Mutating an antibody against an insect chitin-binding protein

A tryptophan on a helix, with a phenylalanine beside it and proline-rich, acidic loops nearby, was the landmark of this binding site. The target was a chitin-binding type-2 domain-containing protein from winged insects (Pterygota), or possibly one domain of it, and the binder was an antibody Fv.

Target sequence: MEFPLLLLTLGIPIIIYVNAQTEKNSSEPLPYPTYERIPRGLTFTCKSRGPGYFADPEAGCQVWHWCLPSGAKYSFLCPNGTLFNQRVRVCDWWFNVDCMDAPNNYNVNDDLYKNADGKPI

Starting Fv: VH: EVQLVQSGAEVKKPGASVKVSCKASGYNFRYYIIHWVRQAPGQGLEWIGGILPINGRPKYRQKFQGRVTMTADTSTSTVYMELSSLRSEDTAVYYCARERPSYSGRRYTIFLDVWGQGTLVTVSS VL: DVQVTQSPSSLSASVGDRVTITCRSSQSLSYGTAPYYVSWYLHKPGKAPQLLIYENSNRASGVPDRFSGSGSGTDFTLTISSLQPEDFATYYCMQTRYSPFTFGQGTKVEIK

The two are predicted to dock like this:
């Protein structure tokens, strides 16, 4: 998509049409990842973790993992422009998510898979 | 051209506050965190905190929690850092810097790619 | 907080010398492989800090080939292959894997 770039000099208006919007967008990185698939080589593991939902900081929190009580792992990719918000355990707009802080909030999972008495199911 | 231009030098007495501005240009101001880093005389660089302009939410190094306030004005593309209850130890050059995310190697990392020229704050009794 | 320690704190060198600066972190600055959460900055008195190297080994735009970064885990090195007059400055590494972000204490490179 192209937009006109108006360059004005004193007393001589010059209208220059350039592909500036496209060039800005293509040269400036997005403030969030846009993975088409879960990246290979992520090091997250469910080992030594309780069950729950875990943002993956390696993948900028666009990836999150579901650890079952059995220890099985399933991994998911938030839609582009959203990241996994660990505090509330949903994909949320990227600007609402502090990805670096996500591991400090993994303990929100401590209430999952428990009966009414707070005992593991 | 991406630029960060800071306000001029300040001289303050102990117990006062200082507010330093950082005006951004040449990029989408709302989308990138601006960090604040200071250097006291004879010392290294010290990270203070940062703010994401689109949501106006700051994050502060705990050492400064309670004394620092960061704000962003999207209409002027300007961030501000205010430091209160100044002490002589707060004498430093204060820099703003833009966070740049990177996804090299299919992983998310960050670094500070553009810096302001610095603002000297002198606290003297 | 993650401690980042640079070595040496200062050095004297001549134009044309090879210079190495090391940066050691109290915690690993990777998830076992690249990318590494280390960047290097050049700082001259009265000037803004300047990004040299990001992700341990990538030169920032406009940074000459004589600058290179290497290392892994907790140990990282900035190398200047042939020191030039404009390279006399203080150099900092910074880690960005853990909050708060922390810098090394700096390495001052001086004219011999």
């Amino acid at each position: 998509m192209e937009f006109p770039l108006l360059l004005l000099t004193l007393g001589i208006p010059i209208i220059i049409y350039v592909n500036a919007q496209t060039e800005k967008n293509s040269s400036e990185p997005l403030p969030y990842p846009t993975y088409e698939r879960i990246p290979r080589g992520l090091t997250f593991t469910c080992k030594s973790r309780g069950p729950g939902y875990f943002a993956d900081p390696e993948a900028g929190c666009q990836v999150w993992h579901w650890c079952l009580p059995s220890g099985a792992k399933y991994s998911f990719l938030c839609p582009n422009g959203t990241l996994f918000n660990q505090r509330v355990r949903v994909c949320d707009w990227w600007f609402n998510v502090d990805c670096m802080d996500a591991p400090n909030n993994y303990n929100v999972n401590d209430d999952l898979y428990k009966n009414a008495d707070g005992k593991p199911i | 051209e991406v630029q960060l231009v800071q306000s001029g030098a300040e001289v303050k007495k102990p117990g006062a506050s200082v507010k330093v501005s950082c005006k951004a240009s040449g990029y989408n101001f709302r989308y990138y965190i601006i960090h604040w880093v200071r250097q006291a005389p004879g010392q290294g660089l010290e990270w203070i905190g940062g703010i994401l302009p689109i949501n106006g939410r700051p994050k502060y190094r705990q050492k400064f929690q309670g004394r620092v306030t960061m704000t962003a004005d999207t209409s002027t593309s300007t961030v501000y850092m205010e430091l209160s209850s100044l002490r002589s130890e707060d004498t430093a050059v204060y820099y703003c810097a833009r966070e740049r995310p990177s996804y090299s190697g299919r992983r998310y990392t960050i670094f500070l790619d553009v810096w302001g020229q610095g603002t000297l704050v002198t606290v003297s009794s | 907080d993650v401690q980042v320690t640079q070595s040496p704190s200062s050095l004297s060198a001549s134009v044309g010398d090879r210079v190495t600066i090391t940066c050691r972190s109290s915690q690993s600055l990777s998830y076992g492989t690249a990318p590494y959460y280390v960047s290097w900055y050049l700082h001259k008195p009265g000037k803004a800090p300047q990004l040299l190297i990001y992700e341990n080994s990538n030169r920032a735009s406009g940074v000459p080939d004589r600058f290179s970064g290497s290392g892994s885990g907790t140990d990282f090195t900035l190398t200047i292959s042939s020191l030039q007059p404009e390279d006399f400055a203080t150099y900092y590494c910074m880690q960005t894997r853990y909050s708060p972000f922390t810098f090394g204490q700096g390495t001052k490179v001086e004219i011999k």

Every structure and binding effect here came from computation, not measurement. Numbering runs sequentially along each chain, and antibody residues are labelled VH or VL.

At the start, VH Leu52 and Ile54 lay against the target's aromatic pair, Trp94 and Phe95. CDR-H1 met target Pro29 and Pro31, while CDR-H3 stretched from those prolines to target Glu58 and Gly60. Each mutant was built on, and compared with, the best design so far, called the template.

1. After VH Arg100Lys and VL Arg97Leu, predicted binding was sharply reduced. VH Arg100, in CDR-H3, had rested on target Pro29, while VL Arg97, in CDR-L3, had only grazed target Met100. The mutant could not be placed reliably on the target. Lysine keeps the charge but lacks arginine's flat guanidinium group, which may suit a proline ring, although either mutation could have been responsible. The starting design remained the template.

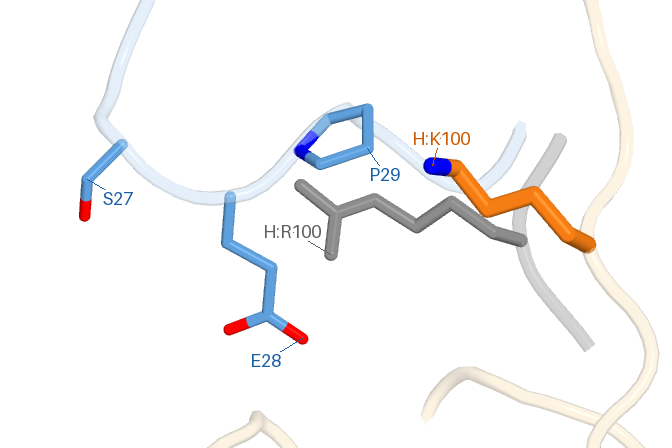
VH Arg100Lys, with the old side chain in gray, the new one in orange, and target Ser27, Glu28 and Pro29 in blue. Throughout, dashed lines are the polar contacts of just the one model drawn; the text counts only contacts that most of the models share.

2. VH Ile54Val with VH Tyr108His was modelled as a probable impairment. In CDR-H2, the shorter valine still reached target Phe95 but lost Trp94. In CDR-H3, histidine stayed against target Gly60 but lost the backbone-to-backbone hydrogen bond with target Glu58. VH Tyr103 also lost its bond to the backbone of target Tyr32. Both patches seemed to loosen, and neither mutation was kept.

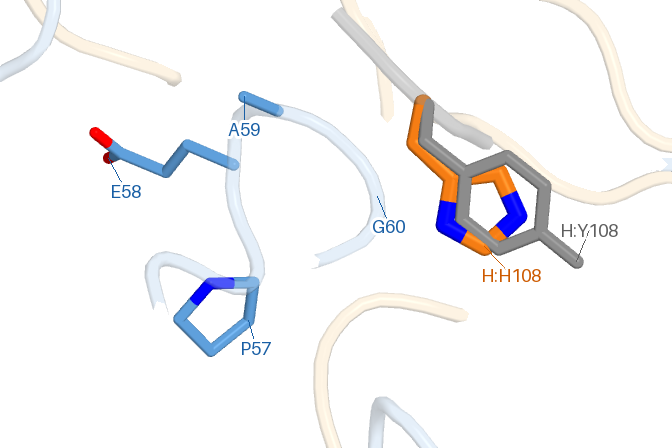
VH Tyr108His beside target Pro57, Glu58, Ala59 and Gly60.

3. The bottom line on VH Tyr27His with VH Tyr108Asp was much poorer predicted binding. VH Tyr27, in CDR-H1, had merely brushed target Glu28, whereas VH Tyr108 had engaged target Glu58 and Gly60. No dependable pose emerged, but a negative aspartate near that glutamate was a plausible liability. The pair was dropped.

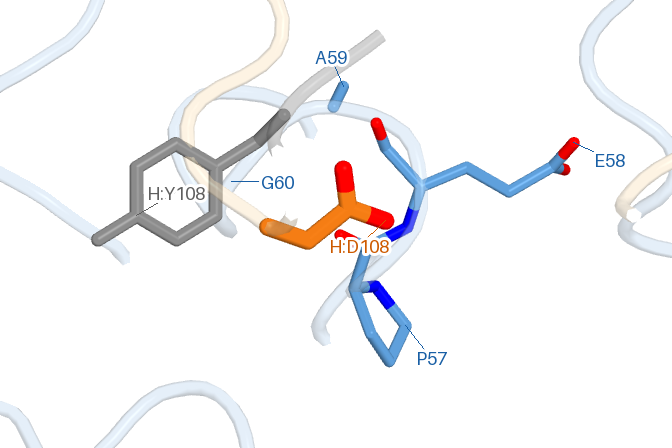
VH Tyr108Asp laid onto the template's pose, near target Glu58 and Gly60.

4. For VH Tyr103Ala, VH Tyr108Thr and VL Ser99Asp, the computed verdict was strongly destabilizing for binding. VH Tyr103 had lain along target Tyr32 and Pro33, and VL Ser99, in CDR-L3, had skimmed target Met100. Stripping two aromatic rings from CDR-H3 probably removed useful packing surface, though the mutant's position was too uncertain to confirm this. The template stood.

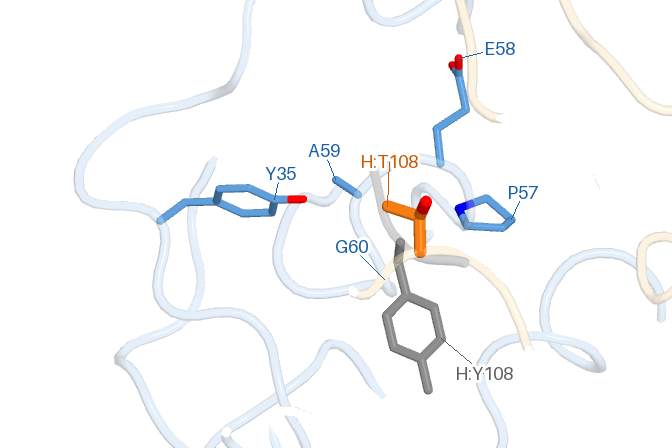
VH Tyr108Thr laid onto the template's pose, near target Tyr35, Glu58 and Gly60.

5. VH Arg106Ser with VH Arg107Thr appeared inconsequential for predicted binding. At these CDR-H3 positions, serine kept the backbone hydrogen bond to target Tyr35 but gave up contact with Pro39. Threonine still touched target Glu58, without arginine's salt bridge or its bond to the target Gly41 backbone. Such polar contacts may barely repay the cost of displacing water. With no gain, the arginines stayed.

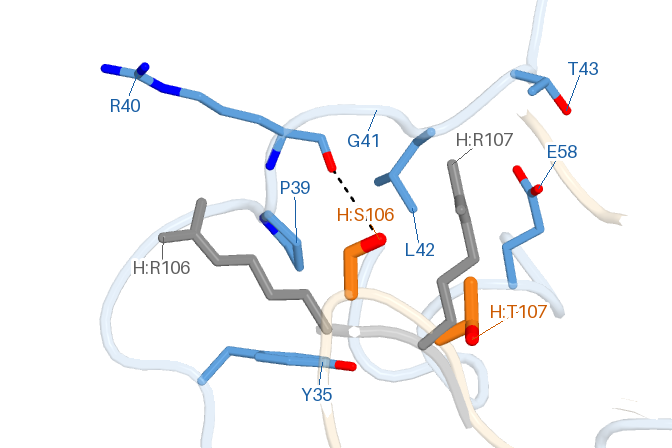
VH Arg106Ser and Arg107Thr among target Tyr35, Pro39, Gly41 and Glu58.

6. After VH Pro101Gly and VH Tyr108Phe, modelled binding fell steeply. VH Pro101 had sat against target Pro31, and glycine both removes that ring and may make CDR-H3 floppier. Phenylalanine removes only a hydroxyl, but without a trustworthy pose or a separate test, it could not be assumed harmless. Both were discarded.

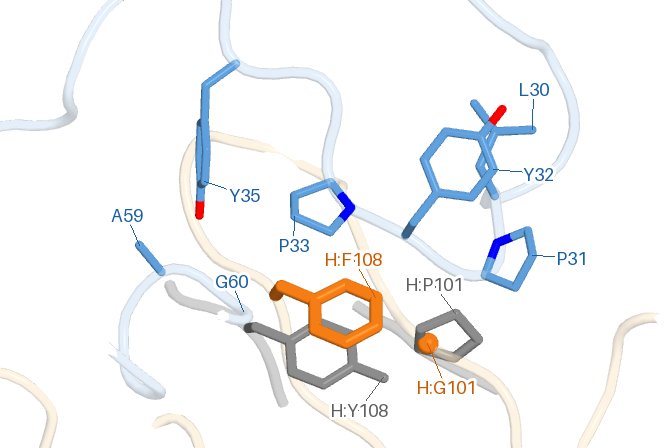
VH Tyr108Phe and Pro101Gly near target Pro31, Tyr35 and Gly60.

7. VH Tyr103Met, VL Tyr31His and VL Tyr37Asn added up to a severe predicted impairment. In CDR-L1, VL Tyr31 had leaned on target Glu58, which VL Tyr37 just reached. Flexible methionine may have been a poor substitute for the VH Tyr103 ring against target Tyr32 and Pro33, but the new contacts could not be established. None was carried forward.

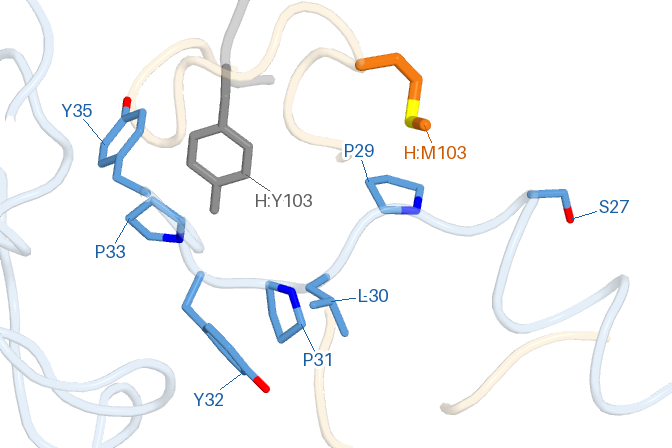
VH Tyr103Met laid onto the template's pose, near target Pro31, Tyr32 and Pro33.

8. VH Asn55Ile, VH Arg100Lys and VL Tyr31Arg came down to far poorer computed binding. VH Asn55, in CDR-H2, had hydrogen-bonded to the backbone of target Phe95, something an isoleucine side chain cannot do. The other mutations replaced residues resting on target Pro29 and Glu58. No convincing complex formed, the blame could not be divided, and the template was unchanged.

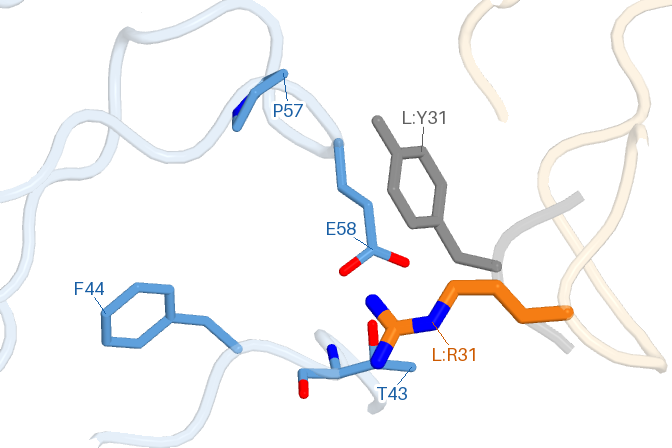
VL Tyr31Arg laid onto the template's pose, near target Thr43, Pro57 and Glu58.

9. The verdict on VH Pro101Gly with VL Tyr31Ile was a large predicted destabilization of binding. The original residues had contacted target Pro31 and Glu58, respectively, and the mutant found no settled orientation. A second failure involving this glycine added suspicion that CDR-H3 needed its proline, though the isoleucine could also have hurt. Neither was retained.

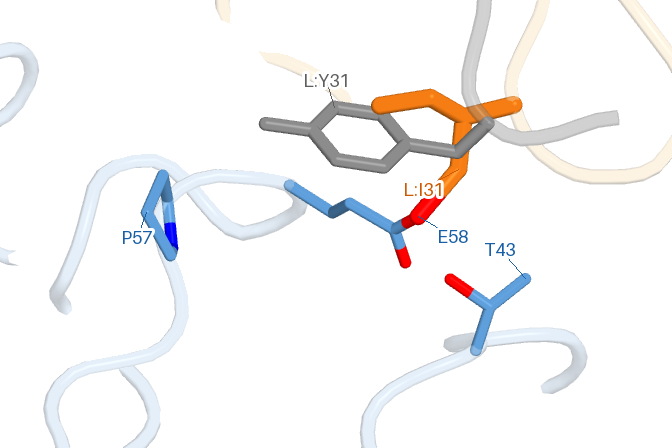
VL Tyr31Ile beside target Thr43, Pro57 and Glu58.

10. VH Tyr32Thr, VH Tyr108Leu and VL Tyr37Pro appeared highly detrimental to modelled binding. VH Tyr32, in CDR-H1, had bonded to the target Pro29 backbone and touched Pro31, a reach threonine probably lacked. Leucine removed a ring beside target Gly60, and proline may have distorted CDR-L1. No reliable structure distinguished these possibilities, and the mutant was set aside.

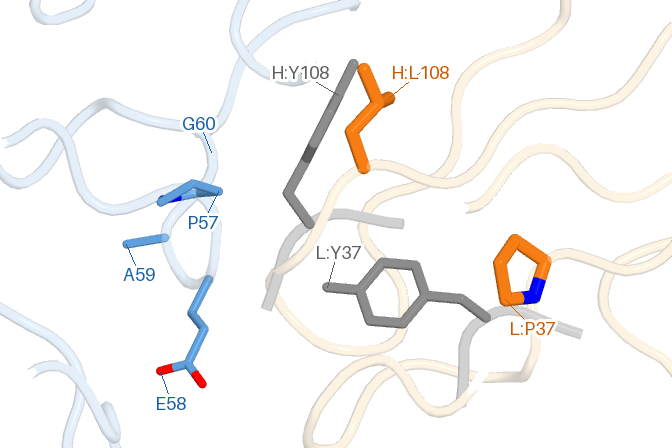
VH Tyr108Leu and VL Tyr37Pro near target Pro57, Glu58 and Gly60.

11. After VH Tyr32Phe and VH Arg107His, predicted binding was about unchanged. Phenylalanine lost the hydrogen bond to target Pro29 but packed against that residue, suggesting that the ring mattered more than the hydroxyl. Histidine lost arginine's polar contacts and only brushed target Tyr35, Gly41 and Glu58. Hydrogen bonds from VH Tyr103 and Arg106 also disappeared, so the contacts did not fully explain the tolerance. The template stayed.

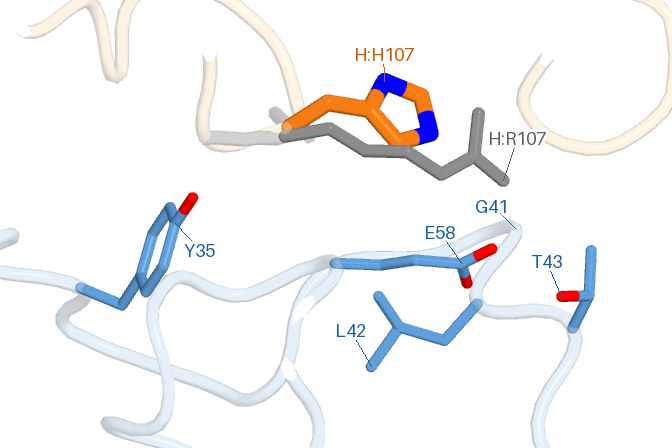
VH Arg107His near target Tyr35, Gly41 and Glu58.

12. VH Tyr31Ile with VH Arg98Tyr was computed to be a major impairment. VH Tyr31, in CDR-H1, had spanned target Pro31 and Trp94, and VH Arg98, in CDR-H3, had formed a salt bridge with target Glu28. Isoleucine offers less reach and tyrosine no positive charge. With the pose unresolved, either could have mattered, and both were dropped.

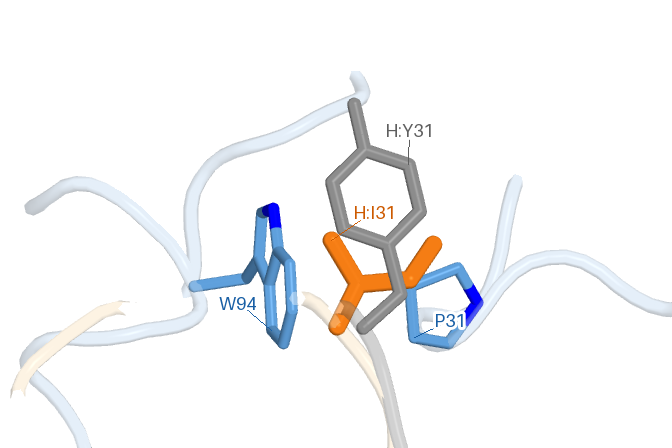
VH Tyr31Ile laid onto the template's pose, beside target Pro31 and Trp94.

13. The bottom line on VH Asn28Thr with VH Ile110Arg was improved predicted binding. In CDR-H1, asparagine had made no lasting contact, whereas threonine hydrogen-bonded to target Glu28 through both backbone and side chain. VH Tyr32 also bonded to that glutamate, while VH Arg98 lost its salt bridge to it. In CDR-H3, arginine packed against target Met100, which the shorter isoleucine had scarcely reached, and VH Tyr103 gained packing and a hydrogen bond at target Pro31. Either mutation may have helped, and both entered the template.

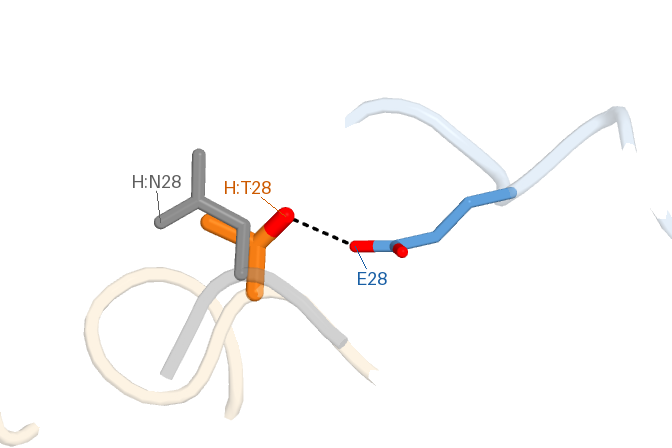
VH Asn28Thr beside target Glu28.

14. For VH Arg100Tyr with VL Tyr31Leu, the modelled verdict was stabilizing for binding. Tyrosine kept the contact with target Pro29, plausibly offering the flat face that arginine has and lysine lacks. Leucine kept target Glu58 and added Pro57. Target Met100 gained VH Tyr108 and VL Tyr37 as partners while losing VL Phe101. Better nonpolar packing may explain the gain, and this mutant became the template.

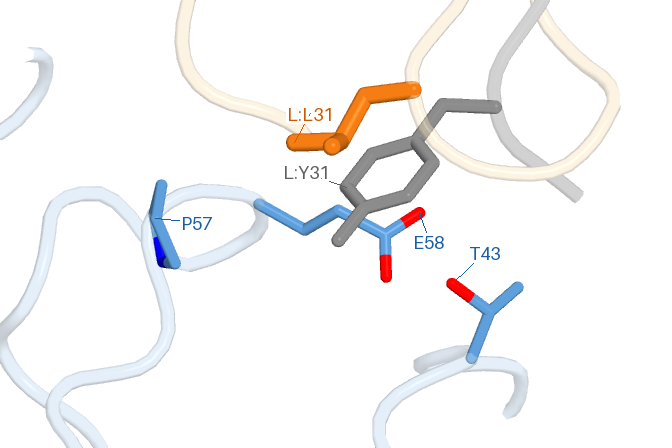
VL Tyr31Leu beside target Thr43, Pro57 and Glu58.

15. VH Arg110Gly with VL Leu31Phe appeared detrimental to predicted binding. Glycine gave up the contact with target Met100, while phenylalanine still met target Pro57 and Glu58. VH Tyr108 lost both its backbone bond with target Glu58 and its packing on Gly60. A looser CDR-H3 or crowding by the larger ring could have shifted it. Neither mutation was adopted.

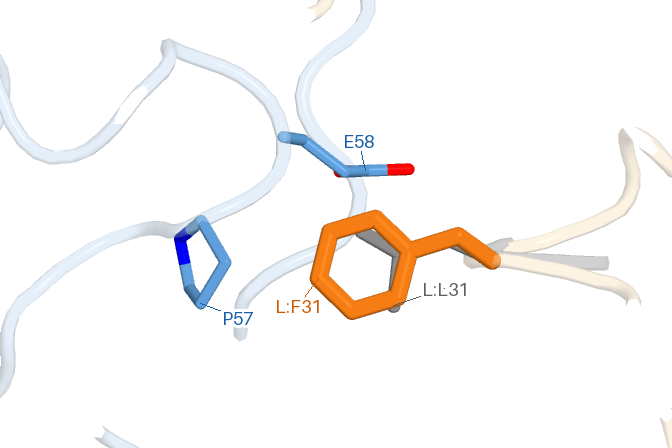
VL Leu31Phe beside target Pro57 and Glu58.

16. After VL Ser30Asn, VL Thr33Ser and VL Tyr37Met, all in CDR-L1, computed binding improved. VL position 30 made no steady contact before or after, and VL Ser33 newly grazed target Thr43 and Glu58. Methionine took over tyrosine's contact with target Met100, which VL Leu31 now reached too. The flexible side chain may have let this hydrophobic cluster settle, although no mutation was tested alone. All three were kept.

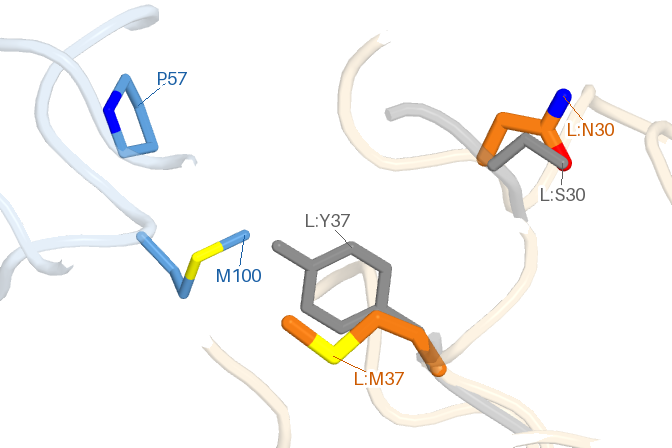
VL Tyr37Met and Ser30Asn with target Pro57 and Met100.

This last mutant was the best overall, with a confidently modelled interface and far better predicted binding than the start. It carried VH Asn28Thr, Arg100Tyr and Ile110Arg, plus VL Ser30Asn, Tyr31Leu, Thr33Ser and Tyr37Met.

Final Fv: VH: EVQLVQSGAEVKKPGASVKVSCKASGYTFRYYIIHWVRQAPGQGLEWIGGILPINGRPKYRQKFQGRVTMTADTSTSTVYMELSSLRSEDTAVYYCAREYPSYSGRRYTRFLDVWGQGTLVTVSS VL: DVQVTQSPSSLSASVGDRVTITCRSSQSLNLGSAPYMVSWYLHKPGKAPQLLIYENSNRASGVPDRFSGSGSGTDFTLTISSLQPEDFATYYCMQTRYSPFTFGQGTKVEIK

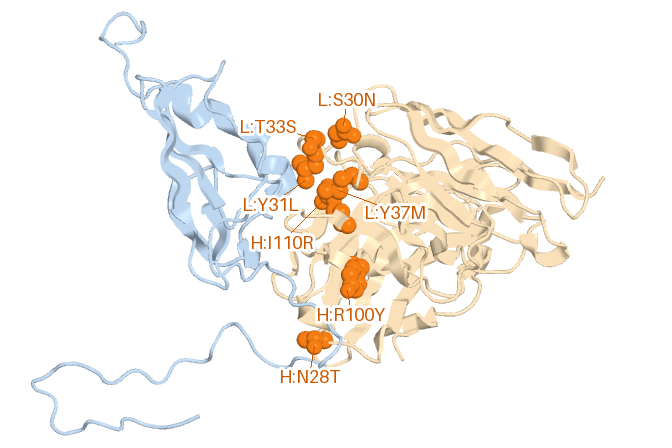
The final complex, with the target in pale blue, the Fv in pale orange and the mutated side chains as orange spheres.

Against this target, the predictions favored aromatic rings along the proline-rich loop: VH Tyr31, Tyr32, Tyr100 and Tyr103 covered the stretch from target Pro29 to Pro33, with VH Thr28 supplying hydrogen bonds to target Glu28. Target Trp94 and Phe95 suited the large aliphatic side chains of VH Leu52 and Ile54, flanked by polar VH Asn55 and a salt bridge from VH Lys59 to target Asp98. Around target Pro57, Glu58, Gly60 and Met100, the favored arrangement combined VH Tyr108, the long VH Arg110, and nonpolar VL Leu31 and Met37.

The predictions argued against glycine at VH 101 or 110, lysine at VH 100, and replacing VH Tyr103 or Tyr108, although each warning rests on mutations made in combination. Charge pairing seemed more negotiable, since VH Arg107 was replaced twice with little change in predicted binding. Overall, the models favored close packing on the target's prolines, aromatic pair and methionine over a salt bridge for every acidic residue.